Side-chain replacements in a minibinder against a Streptomyces heme-binding protein

Target, a heme-binding protein from an unclassified Streptomyces: MHSTRTVGLSDARPIIDVGIAEADRIGAPSNIAVADAGGGPVAHLRMDGAQLGSIEHSIDKAHTSVLVRPPAIWPGTPNRGEFWSMALSGVGRVLVFAGGLPLRIDDEVVGAVGVSDGSPERDTAVAKAAAL

Starting design, 92 residues: MSPEEILRKIKELIEQFAKDNPEFANEKGELDDTKLTVNNAKLIKELAKEIKEAIGYFNVIFEFPNLPPFAIGPDFIVPLGPFPGEFPDLFQ

The predicted pose of the binder on its target:
Amino acid sequence: MHSTRTVGLSDARPIIDVGIAEADRIGAPSNIAVADAGGGPVAHLRMDGAQLGSIEHSIDKAHTSVLVRPPAIWPGTPNRGEFWSMALSGVGRVLVFAGGLPLRIDDEVVGAVGVSDGSPERDTAVAKAAAL
Amino acid sequence: MSPEEILRKIKELIEQFAKDNPEFANEKGELDDTKLTVNNAKLIKELAKEIKEAIGYFNVIFEFPNLPPFAIGPDFIVPLGPFPGEFPDLFQ
């Protein structure tokens, strides 16, 4: 069976290359990660000069942009670095973060990219460029 | 705008939504998040569009108990999870 419903490695490599180019252009050495449609990691790259602490953040942002599957301490952990959350009046929850972007073909999410340099604006700019 | 300010703005928008749509509010006038389902797709989309305008560079993930999780970003509003096609009308 031939599937076009999920990102594979051959898709992830050019996505990351575009992200690297944008990160270089704006001076934001970044961690860049790609997840498939199931939230599984496909690829991650750490640019020279990017923070080691942002490796996990980039992977988590890609995952969270495809599939809400809480890590043991999120959502609801307000000081988990680059993620912020609040409870609603019932059992609902809201999570806020920057630098994650679903990858879509038409209306279908086929994967996601996650970017972390520690700056929400730059993380988002790199992710948007990578996802074009 | 900081992530904390974004959360406060989202809370204000949700509170206003509950005032405008009291059938989805609890006895205190707060949003009863259990009452929102896929049958309310148009209203949820309208709320999501208002939130989208407030969030700047950030993404927001909503987990409501009777909806699939969904994400709002600068250029998108999409359902999340292994069944993204389950709610085709929610985010048209």

The binder's first strand paired with the target's R93–F97 strand. Its first helix lay over target W84, M86 and V96, a loop met target S89–G92, and its third strand touched target L101, P102, R104 and V109. Structures and outcomes were all computed, with nothing measured in the lab. Each design made replacements in the template, the best binder so far.

Design 1. Carrying D33→E + E63→Y, the binder was predicted to bind better than the start. In the loop, the longer E33 kept hydrogen bonds to the target's G90 and V91 backbone and added one to S89. On the first strand, Y63 gave up a salt bridge to target R93 but kept the backbone pairing and reached target R69, P70 and W74. Either replacement could have been responsible, and both entered the template.

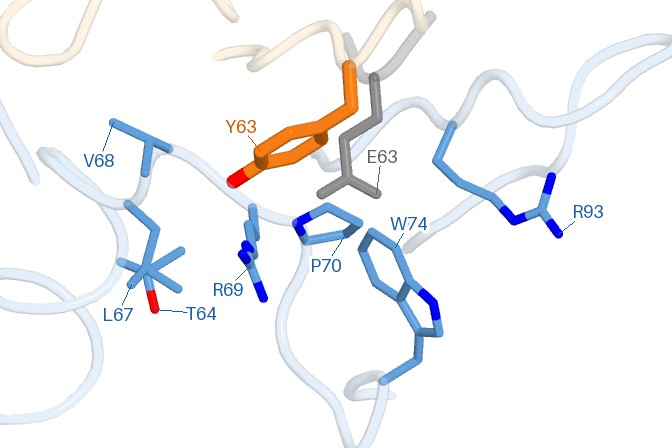
E63→Y by target V68, R69, P70, W74 and R93, with the old side chain gray, the new one orange and target residues blue. Here and below, any dashes link polar atoms that lie close in one sampled model; a bond that most other predictions lack is treated as absent in the text.

Design 2. As I read the prediction, N59→S was a gain for binding. Like asparagine, serine paired with target F97 and hydrogen-bonded to the G100 backbone, but it also restored side-chain contact with F97, lost in design 1. A smaller polar group may have fitted this strand position more closely. S59 was carried forward.

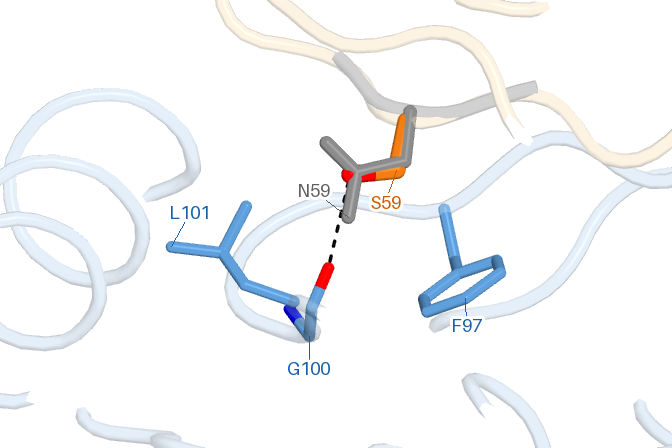
N59→S beside target F97, G100 and L101.

Design 3. The computed verdict on K11→R was unchanged binding. Both long, basic side chains leaned from the first helix onto target M86. Arginine added a hydrogen bond to the target's A87 backbone without evident benefit, so K11 stayed.

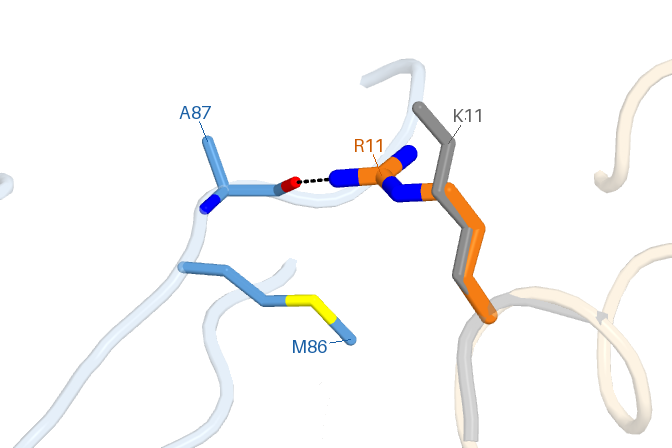
K11→R beside target M86 and A87.

Design 4. Y57→I + F58→W likely left complex formation about the same, by prediction. Just before the first strand, I57 held target T124 and traded E121 for P120. W58 kept phenylalanine's contacts with target V96, F97, A98 and P120 and added W84. The pair was tolerated, though opposing effects could have cancelled, and was not kept.

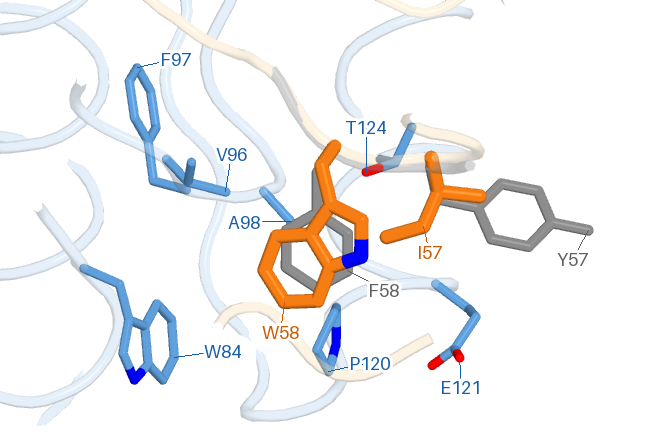
Y57→I + F58→W among target W84, V96, F97, A98, P120, E121 and T124.

Design 5. Basically, F62→M pushed predicted binding upward. Both side chains rested on target V94. Nearby, binder I10 gained contact with V94 and I61 with target L95, while V60 and Y63 drew away from target V96 and V68, respectively. Flexible methionine perhaps let helix and strand settle around V94 better than a rigid ring did. M62 joined the template.

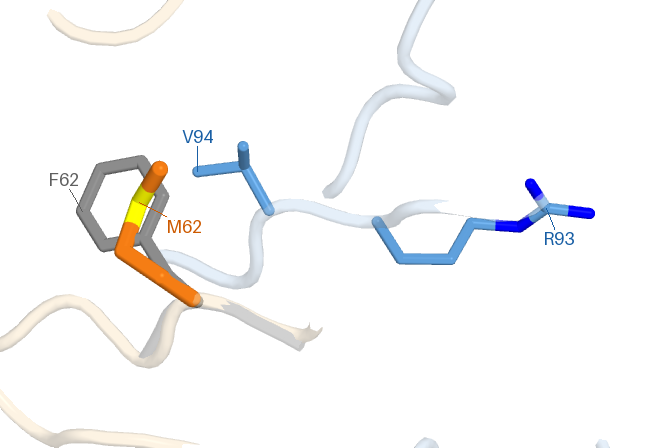
F62→M beside target R93 and V94.

Design 6. The L80→M variant was expected to bind less strongly than the template. Leucine in this loop touched target V66, and methionine spread to S65 and L67 as well. Binder Y63 meanwhile lost the template's hydrogen bond to the target's L67 backbone, which may have outweighed the wider contact. L80 remained.

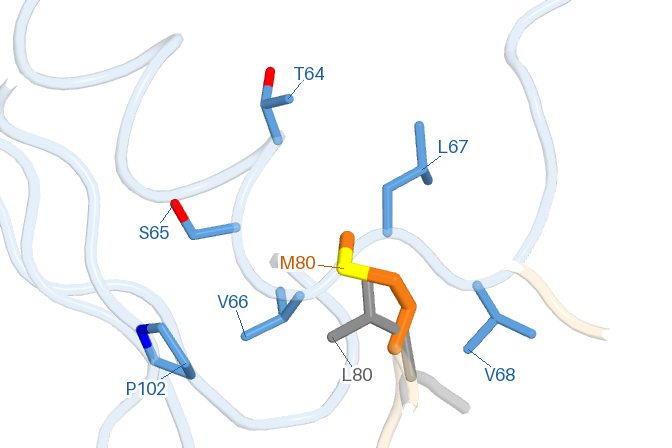
L80→M beside target T64–V68 and P102.

Design 7. With I61→N, modelled binding was essentially unchanged. Isoleucine had lain against target T64, L95 and F97. Asparagine lost that packing but kept the strand pairing with L95 and hydrogen-bonded to the T64 backbone, while binder Y63 regained target V68. These gains plausibly offset the loss, and I61 stayed.

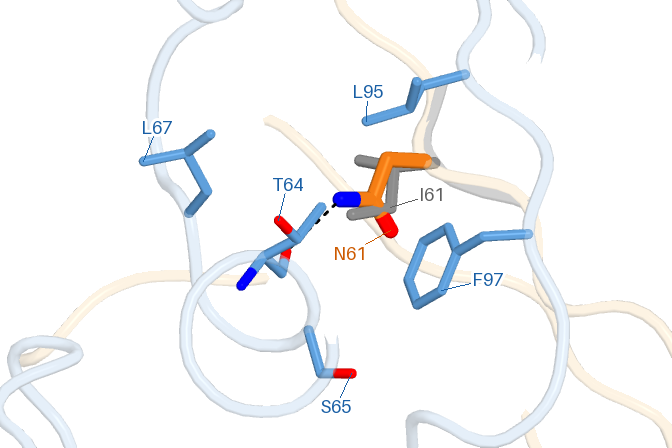
I61→N among target T64, S65, L67, L95 and F97.

Design 8. To my eye, F58→L was a predicted loss for binding. Leucine still touched target V96 and A98 but no longer F97 or P120, and binder I6 slipped off V96. This hydrophobic patch apparently needed the breadth of an aromatic ring, so F58 was retained.

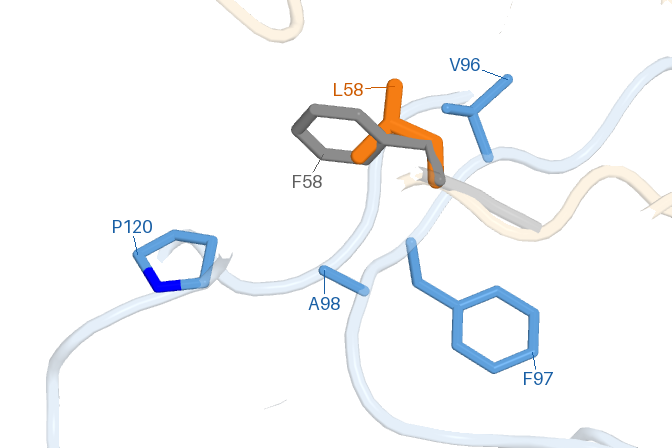
F58→L against target V96, F97, A98 and P120.

Design 9. For F58→Y + P65→D, the computed verdict was reduced binding. Tyrosine kept phenylalanine's partners, whereas aspartate lost proline's loop contact with target V91. Binder L31 and E33 also lost hydrogen bonds to the target's S89–V91 stretch. That cast suspicion on P65→D, but neither replacement was tested alone. Both were dropped.

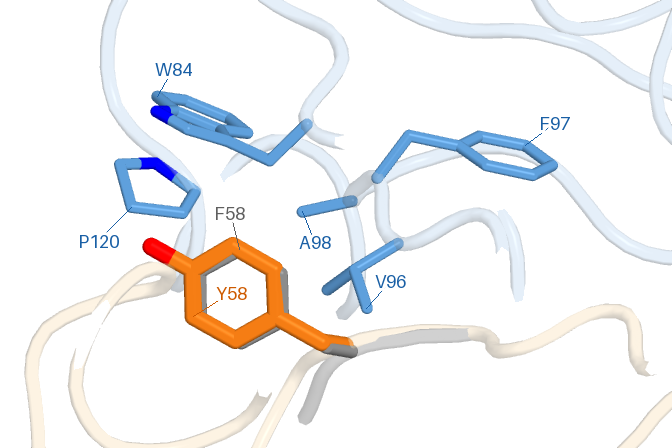
F58→Y near target W84, V96, F97, A98 and P120.

Design 10. L7→M + S59→G was predicted to disfavor complex formation heavily, and no reliable placement of the binder emerged. In the template, helical L7 covered target W84, S85, M86, V94 and V96, while S59 paired with F97. Methionine might have fitted poorly, or glycine loosened the strand, but the effects could not be separated. Neither was kept.

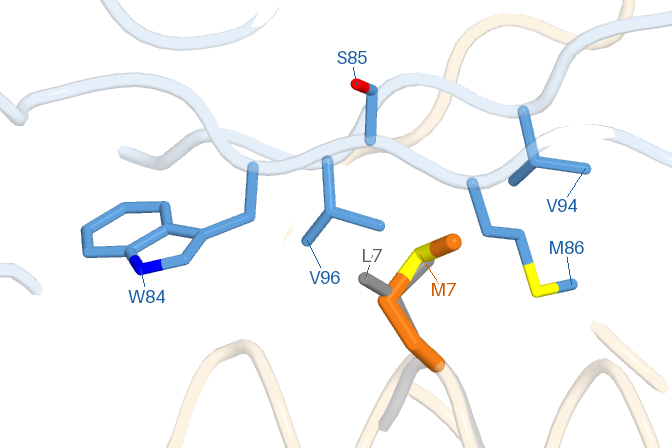
L7→M, laid onto the template's pose, near target W84, S85, M86, V94 and V96.

Design 11. S59→I + Y63→F pushed predicted binding downward. Both strand positions kept their backbone pairing but lost a hydroxyl, along with hydrogen bonds to the backbones of target G100 and L67, respectively. The ring at 63 also shifted from target R69 and P70 toward P71 and W74. Either change could have mattered, and the template stood.

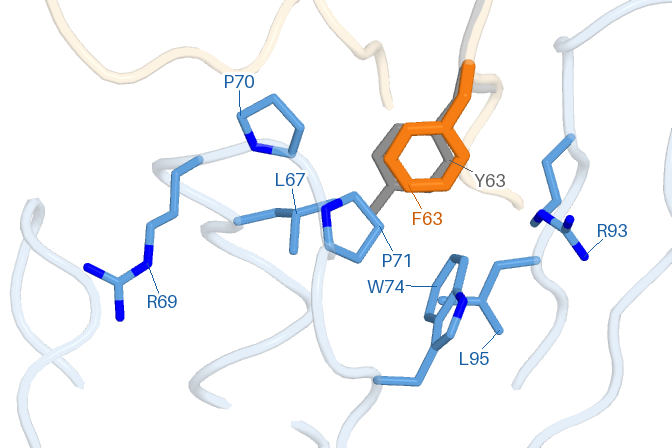
Y63→F among target L67, R69, P70, P71, W74 and R93.

Design 12. The Q92→L variant was computed to bind about as strongly as the template. Neither side chain at the binder's C-terminus touched the target consistently, which probably explained the indifference. Q92 stayed.

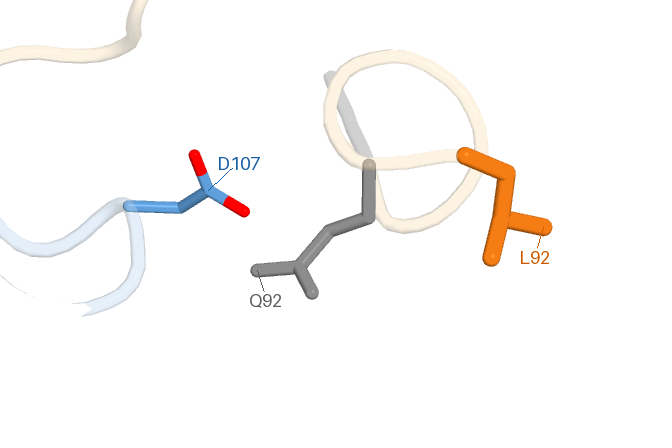
Q92→L with target D107.

Design 13. Carrying Y63→S, the binder was impaired in predicted binding. Serine kept the pairing with target R93 and touched W74, but lost tyrosine's contacts with R69 and P70 and its hydrogen bond to L67. A hydroxyl seemed insufficient without the ring's reach and surface. Y63 was retained.

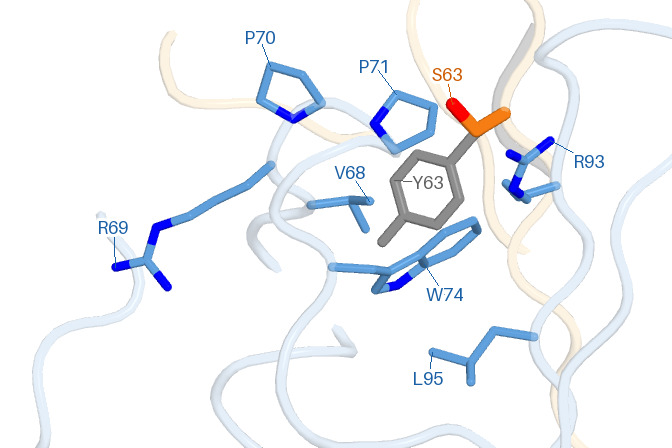
Y63→S among target V68–P71, W74, R93 and L95.

Design 14. I read V60→R as a large loss for predicted binding, with the binder's position left uncertain. Valine had only grazed target V94, L95 and V96. A long, charged side chain may have crowded this hydrophobic stretch or disturbed the binder's own core. It was discarded.

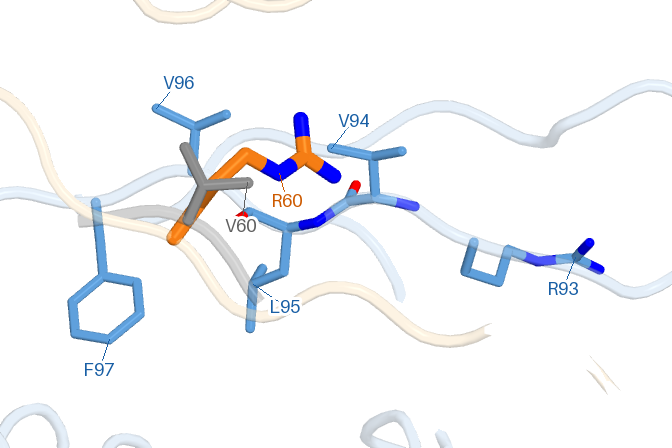
V60→R, laid onto the template's pose, beside target R93–F97.

Design 15. The modelled verdict on E33→Q + L80→M was greatly reduced binding. Glutamine kept contact with target L88 and G92 but lost the hydrogen bonds to S89, G90 and V91, while M80 touched target L67 instead of V66. L80→M alone had cost less, suggesting that E33→Q added harm, perhaps because a carboxylate accepts backbone hydrogen bonds better than an amide. Neither was kept.

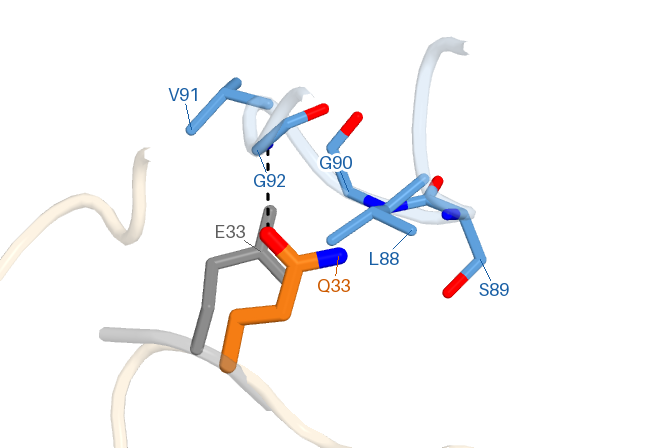
E33→Q beside target L88–G92.

Design 16. A71→G likely disfavored complex formation, according to the prediction. Alanine on the second strand only brushed target P102, and glycine made no lasting contact. Binder E33 and Y63 lost hydrogen bonds to target G92 and L67, respectively. The faint direct contact hardly explained the result; glycine may have loosened the binder's sheet. A71 stayed.

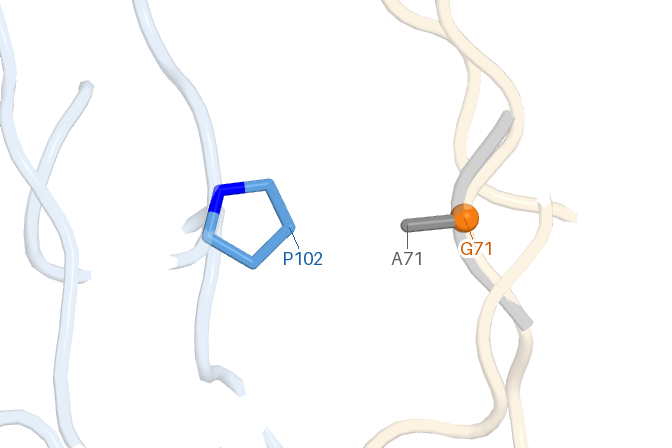
A71→G near target P102.

Design 5 was the best overall, carrying D33→E + N59→S + F62→M + E63→Y. Its complex was confidently modelled, and its predicted binding was far better than the start's.

Final design: MSPEEILRKIKELIEQFAKDNPEFANEKGELDETKLTVNNAKLIKELAKEIKEAIGYFSVIMYFPNLPPFAIGPDFIVPLGPFPGEFPDLFQ

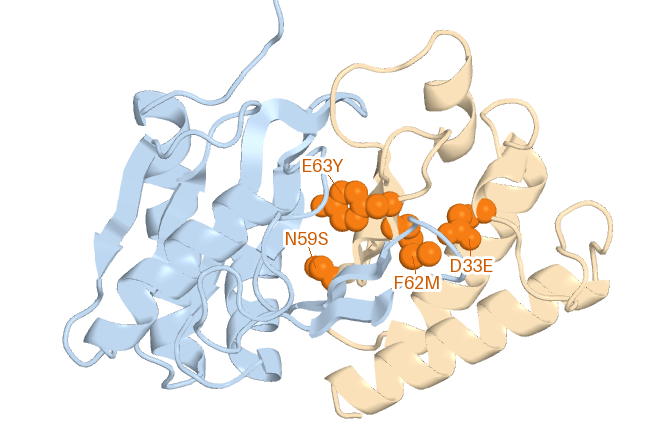
The final complex, with the target pale blue, the binder pale orange and side chains that differ from the start as orange spheres.

For this target, the predictions favored a binder strand paired with target R93, L95 and F97. Along it, they preferred small, polar serine at binder 59, methionine at 62 against target V94, and tyrosine at 63 reaching target L67, R69 and P70. Binder 58 did best with an aromatic ring spanning target V96–A98 and P120, and glutamate at 33 appeared to suit the target's S89–G92 loop. The best design also kept hydrophobic L7 and I10 over target M86 and V94, P65 against target V91, and L80 against target V66.

Binder positions 11, 61 and 92 tolerated the replacements tried. The predictions argued against arginine at 60, leucine at 58, serine at 63, glycine at 71 and methionine at 80. Glutamine at 33, aspartate at 65, tyrosine at 58, methionine at 7, phenylalanine at 63, and glycine or isoleucine at 59 fared poorly in pairs, so their individual effects remained uncertain.